Researcher: The starting design is a nanobody against a HEPN domain-containing protein from Alphaproteobacteria.

The target sequence is: MSLVSFPKSFTPDIALADTFFRNAAAHLDGADWAADRGRNNAALHAIAIALELLLKSHLLRTATDDRWNRRHIGHDLDKAARYAARAGLGLPPQLHSVIAQLHPHFQRGGFQRDASRSCPSGFSLDARHIARQLAQTLLEQERRVNNARCS

The nanobody sequence is: QVQLQESGGGLVQPGSSLRLSCAASGFTLDEHIMHWVRQAPGKGPEWVSIILAGLGSKNYATSVKGRFSISRDNPSKTLYLQMNSLRPEDSAVYYCARQPRGIPGLISRMDYDYRGQGTQVTVSS

This is the structural model for those sequences.
Amino acid sequence: MSLVSFPKSFTPDIALADTFFRNAAAHLDGADWAADRGRNNAALHAIAIALELLLKSHLLRTATDDRWNRRHIGHDLDKAARYAARAGLGLPPQLHSVIAQLHPHFQRGGFQRDASRSCPSGFSLDARHIARQLAQTLLEQERRVNNARCS
Amino acid sequence: QVQLQESGGGLVQPGSSLRLSCAASGFTLDEHIMHWVRQAPGKGPEWVSIILAGLGSKNYATSVKGRFSISRDNPSKTLYLQMNSLRPEDSAVYYCARQPRGIPGLISRMDYDYRGQGTQVTVSS
């Protein structure tokens, strides 16, 4: 399905974008905690939530609002990533592989069945790495913008 | 106890190939994200390559992409770095390194919980 155009008018919602980023970071910490205790399905669910929030955080800052995101993205991590990339976010090369594993479970009701049984050994560690790499990219983009404004 | 030991370095001419080995013990190799890092005299550490755990996806620093190849053999618990078309600027001590599982907060590529003693690669005519 092709992507639709971004909204014609745009006002960044920085406060909501920051809230989404903070909540994503908290979910990544929760994923670490769950994975360390062998609760891999909970870890994968937290990672999926974190990825959605990170990608939408970028969009809220750059191209869309929350209503548009709910209507056109929902919980579709593939669309979230594709729209975020269109809006200038550099995606980790392996993000699409992580999304492919998580998307069927996240789209259809939040990991009610144990998603980790269908994943390669060590996948939760890979997914956490990629999600934190994405988070680091967002932090670095924010630093560059802030430095330009202070000059 | 986790241990990593690199080998396979040496003095070679430009254009040569080398294969570095990293013997791992005390953990299951394909359940961890592994890296190669190098450090030349008078310079800081430079990330070279990564191999993911379950996905097994690989990536490389721009300076070595197309010339270096990371791989692993899980039964022998050995990580490899195949280095082709070596250049003088590749001269460094090479380390294999394991990425931590559970560091709170954001993780950078240079945050490692274990690395080996290193193996010297010198590319000189």

Residues are numbered sequentially along each chain, not by an antibody scheme. How does the nanobody sit on the target?

Modeller: It has no placement we can trust, so its contacts are unknown. Every structure here, and every verdict on whether a swap strengthens, weakens or maintains binding, is computed rather than measured.

Researcher: The first step is L52G, in the binder's CDR2 loop. Is it likely to reinforce the interaction?

Modeller: No, it likely undermines it. Glycine removes a hydrophobic side chain and may loosen the loop, but neither version is placed reliably enough to show the cause.

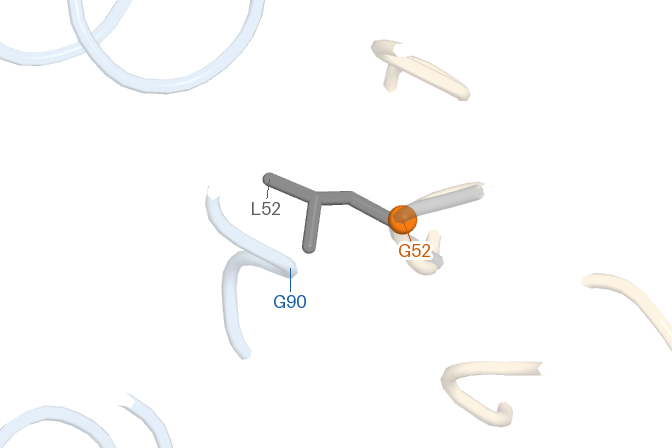
L52G near target G90, with the earlier binder laid onto the new pose, the old side chain in gray, the new one in orange and the target in blue. In every panel, a dashed line is a polar contact in that particular model; the text follows the consensus of the predictions, so the two can differ.

Researcher: Will I50T, also in CDR2, let the starting design engage the target more strongly?

Modeller: No, it is predicted to engage about as strongly, so the start stays. The pose is still uncertain, though threonine's branched shape may make it a passable substitute for isoleucine.

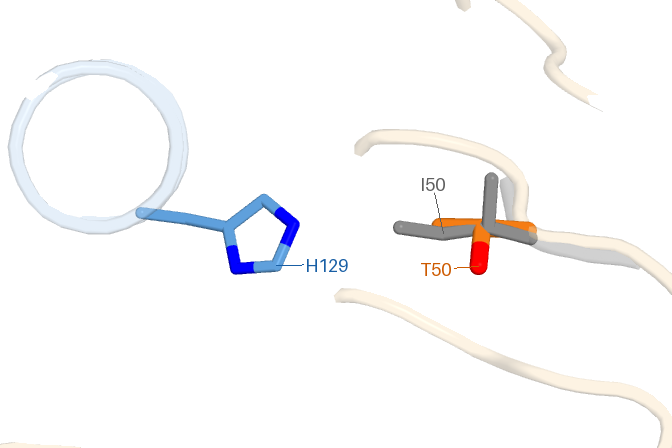
I50T beside target H129.

Researcher: Is the nanobody a worse binder after A53R, in the same loop?

Modeller: Yes, it is predicted to bind worse. A long, charged side chain may be hard to fit in place of alanine, but there is no dependable pose to confirm that.

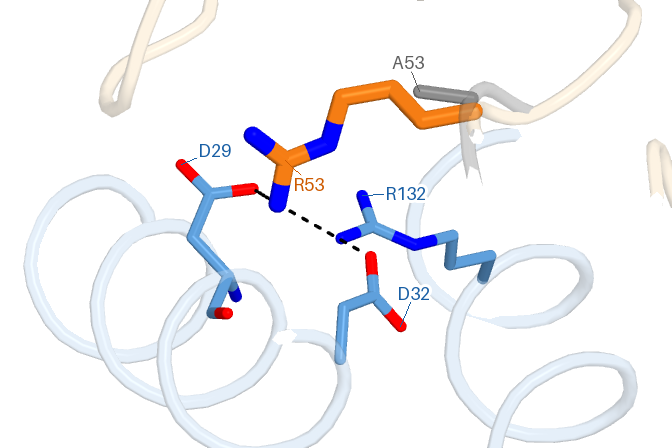
A53R with target D29, D32 and R132, the earlier binder overlaid on the new pose.

Researcher: Does G54R, next door, compromise recognition of the target?

Modeller: Yes, predicted recognition is compromised relative to the start. The placement remains unresolved, so crowding by the bulky arginine is only a possibility.

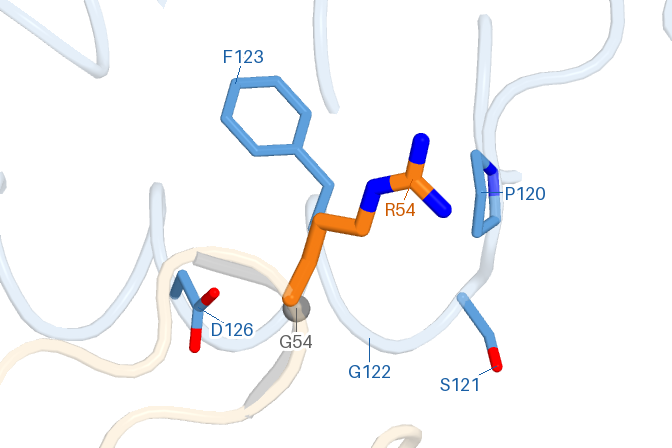
G54R with target P120, S121, G122, F123 and D126.

Researcher: Back at binder position 52, is L52I likely to reinforce the interaction?

Modeller: No, it likely undermines it, again with no clear pose. Since both glycine and isoleucine fall short, leucine's particular shape may matter as well as its hydrophobicity.

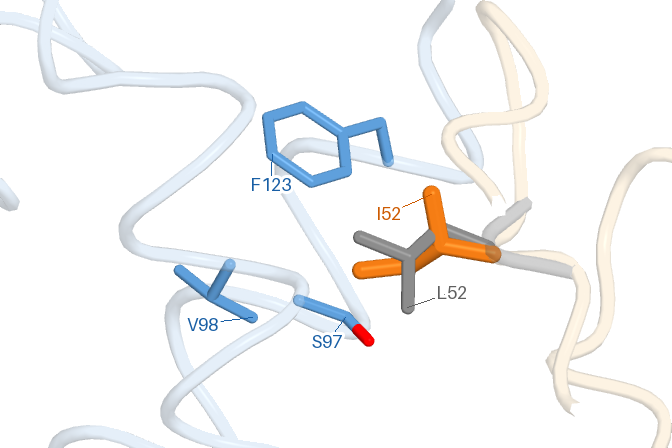
L52I with target S97, V98 and F123, the earlier binder overlaid on the new pose.

Researcher: Will S57I, further along CDR2, make the binder engage more strongly?

Modeller: No, less strongly, according to the prediction. A small hydroxyl-bearing side chain becomes a larger, greasy one, but no trustworthy contacts explain the loss.

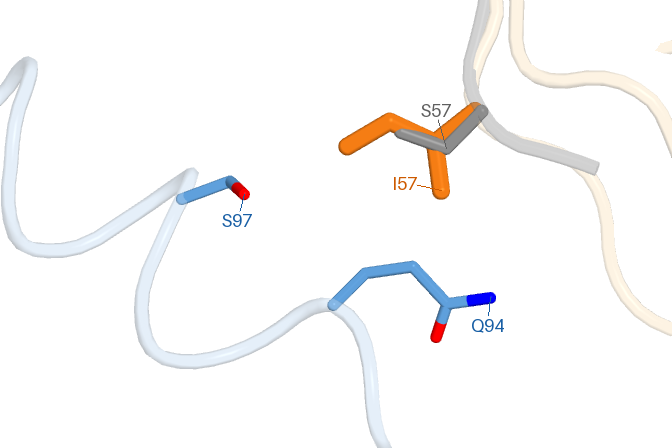
S57I beside target Q94 and S97.

Researcher: R101E reverses a charge in the binder's CDR3. Does it bind worse than the start?

Modeller: Yes, it is expected to bind worse. Without a settled pose, I cannot tie that to any charge on the target. The start remains the best design so far.

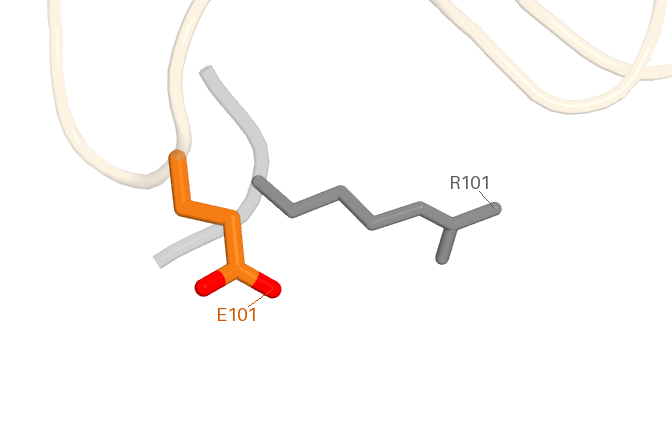
R101E, with the earlier binder overlaid on the new pose and no target residue near enough to draw.

Researcher: Does S108L, also in CDR3, compromise recognition?

Modeller: No, predicted recognition improves, and this becomes the best design so far. The binder now has a credible pose, with L108 resting against H129, R132 and Q133 on a target helix. Those residues are polar, but their ring and methylene groups offer a surface that leucine can probably cover better than serine.

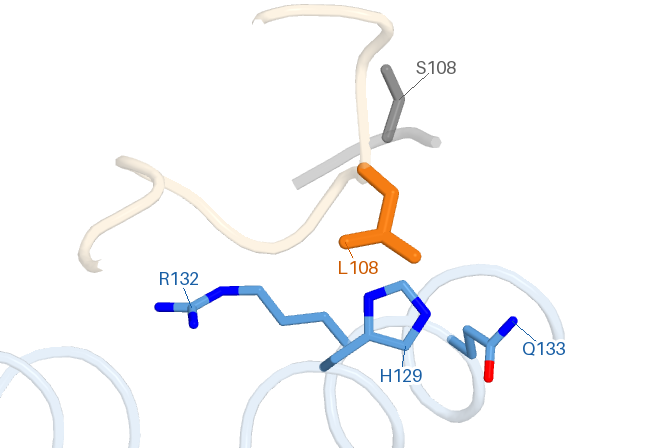
S108L with target H129, R132 and Q133.

Researcher: With L108 kept, the next step is D30H in CDR1. Binder D30 only grazes target S121 and G122. Is the interaction likely to be reinforced?

Modeller: No, it is likely left as is, and D30 stays. Histidine just brushes S121, which suggests that this position is too peripheral for either side chain to contribute much.

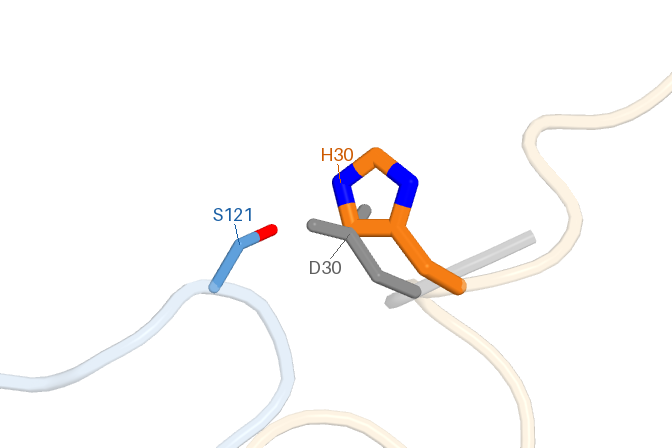
D30H beside target S121.

Researcher: Will L108H, replacing the leucine that lies against target H129, R132 and Q133, let the binder engage more strongly?

Modeller: No, it is predicted to engage less strongly, so leucine stays. Histidine finds no lasting contact, and binder I103 loses its packing against target R132, although binder R101 picks up target L125. With serine also inferior, this patch seems to prefer a nonpolar partner.

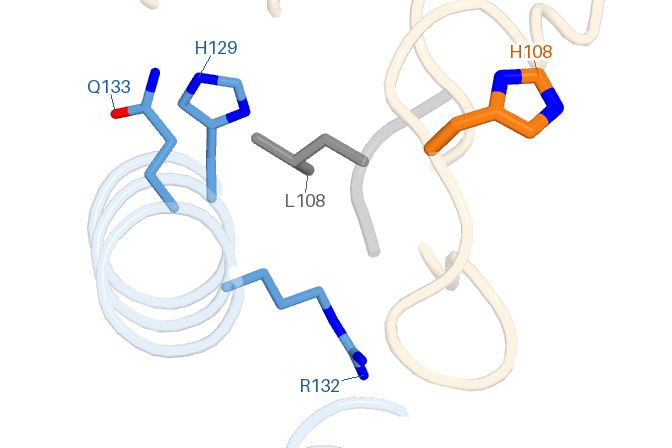
L108H with target H129, R132 and Q133.

Researcher: Binder G54 uses its backbone to hydrogen-bond with target D126 and with the backbone of target S121. Is the nanobody a worse binder after G54A?

Modeller: No, it is predicted to bind better, and A54 joins L108 in the best design so far. The backbone bond to S121 goes, but the one to D126 remains, and alanine nestles against target P120, G122 and F123. Binder E31 also gains packing with S121. A methyl group probably fills a small space beside this target loop. Arginine may have been too large for it, though that swap was made before L108 was present.

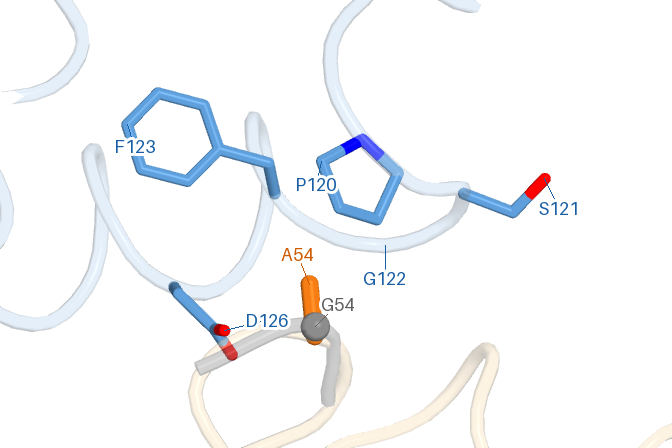
G54A with target P120, S121, G122, F123 and D126.

Researcher: In CDR3, binder G102 makes only glancing contact with target D32. Does G102R compromise recognition?

Modeller: No, predicted recognition improves greatly, and R102 is carried forward. Arginine lies along D32 and forms a salt bridge with target D36, while the backbone of binder I103 gains a hydrogen bond to D32. A long, positive side chain suits this acidic stretch of helix and may also steady the neighbouring backbone.

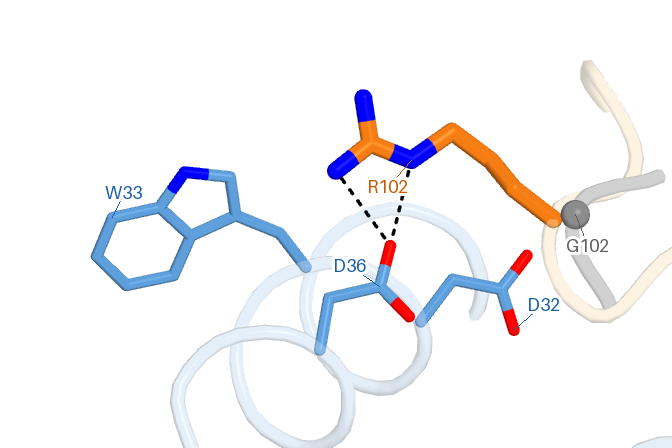
G102R with target D32, W33 and D36.

Researcher: Binder I103 now has backbone hydrogen bonds to target D32 and R132, and leans on R132. Is I103T likely to reinforce the interaction?

Modeller: No, it likely changes little, so I103 stays. Threonine keeps the same bonds and packing, presumably because much of the work here falls to the backbone.

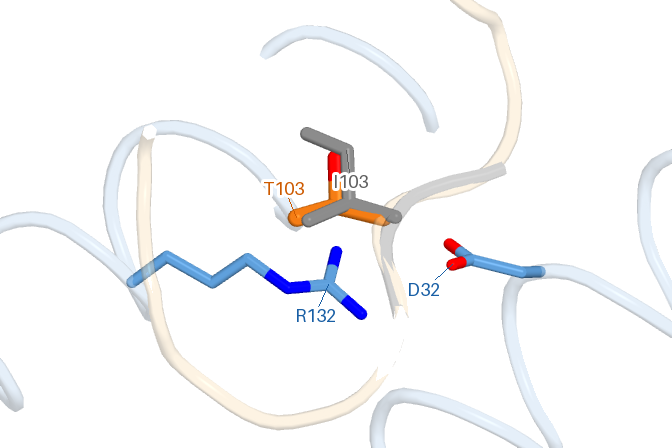
I103T with target D32 and R132.

Researcher: Binder L106, in CDR3, sits among target F21, A25, L28 and A135. Will L106D give stronger engagement?

Modeller: No, predicted engagement is far weaker. Aspartate merely skims target R132, and binder I103 loses its bonds to D32 and R132 along with its packing. New contacts, from binder I107 to target A25 and from binder L108 to target Q136 and L139, do not compensate. The likely cause is that a short, charged side chain cannot fill that hydrophobic pocket and is costly to bury.

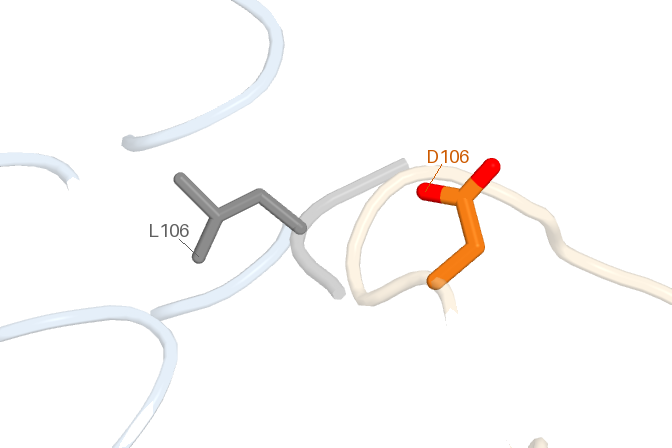
L106D, with the earlier binder overlaid on the new pose and no target residue near enough to draw.

Researcher: L106E replaces the same pocket leucine with the longer glutamate. Is that a worse binder than the best design so far?

Modeller: Yes, it is predicted to bind far worse. Glutamate also leaves the pocket and hardly reaches target R132. Binder G105 loses its backbone bond to R132, and binder L108 comes away from H129 and R132, though binder L52 gains contact with target Q94. Extra length brings no rescue, which points to charge as the shared problem. L106 stays.

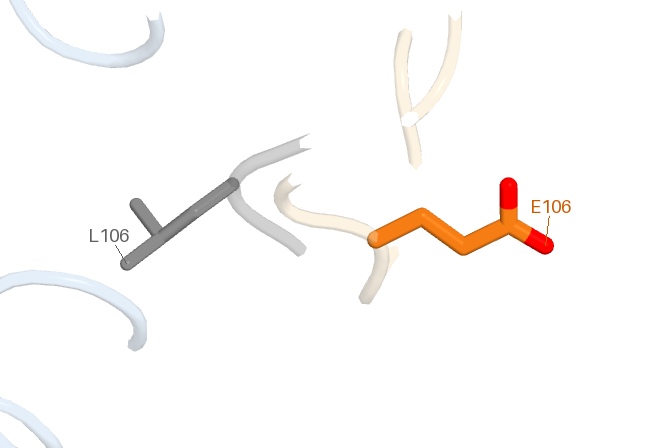
L106E, with the earlier binder overlaid on the new pose and no target residue within drawing range.

Researcher: In the best design so far, binder I50 rests against target H129. Does I50P compromise recognition?

Modeller: Yes, modelled recognition is compromised, and isoleucine stays. Proline holds no consistent contact with the target. Threonine was tolerated in the starting design, so the trouble may be specific to proline, which lacks a backbone amide hydrogen and can distort a strand.

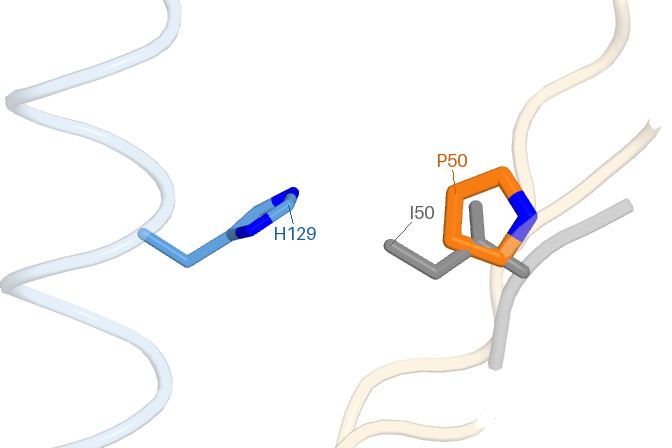
I50P beside target H129.

Researcher: Which variant ranks highest overall?

Modeller: The one combining G54A, G102R and S108L. Its predicted binding is far better than the start's, and its interface is modelled with confidence.

Its sequence is: QVQLQESGGGLVQPGSSLRLSCAASGFTLDEHIMHWVRQAPGKGPEWVSIILAALGSKNYATSVKGRFSISRDNPSKTLYLQMNSLRPEDSAVYYCARQPRRIPGLILRMDYDYRGQGTQVTVSS

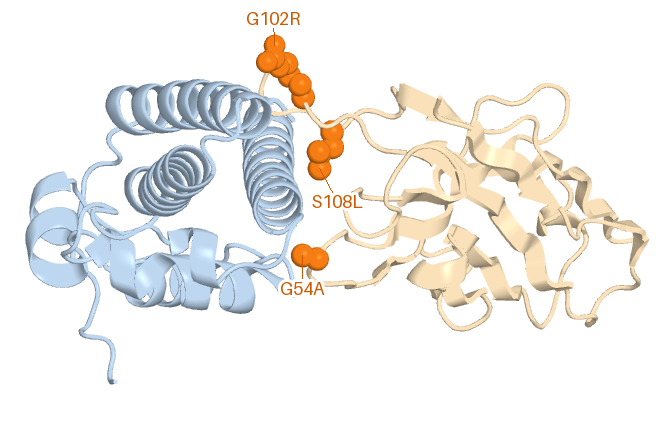
The whole final complex, with the target in pale blue, the binder in pale orange and the side chains that differ from the start as orange spheres.

Researcher: What does this target want from a binder?

Modeller: The predictions favor a CDR3 that combines hydrophobic packing with a well-placed positive charge. That means leucine at 106 for the pocket of target F21, A25, L28 and A135, leucine at 108 across target H129, R132 and Q133, and arginine at 102 reaching target D32 and D36. The backbone at binder 103 and 105 adds hydrogen bonds to target D29, D32 and R132.

In CDR2 they favor a small alanine at 54, against the target loop around P120, with the backbone of binder residues 53 to 55 bonding to target D126. Binder I50 and L52 cover target H129, and binder S57 hydrogen-bonds to target Q94. There is some latitude at binder 30 and 103, where histidine and threonine respectively make little difference.

The predictions argue most strongly against an acidic residue at binder 106, and also against serine or histidine at 108 and proline at 50. They also disfavor glycine or isoleucine at 52, arginine at 53 or 54, isoleucine at 57 and glutamate at 101, though those comparisons come from designs whose placement is uncertain.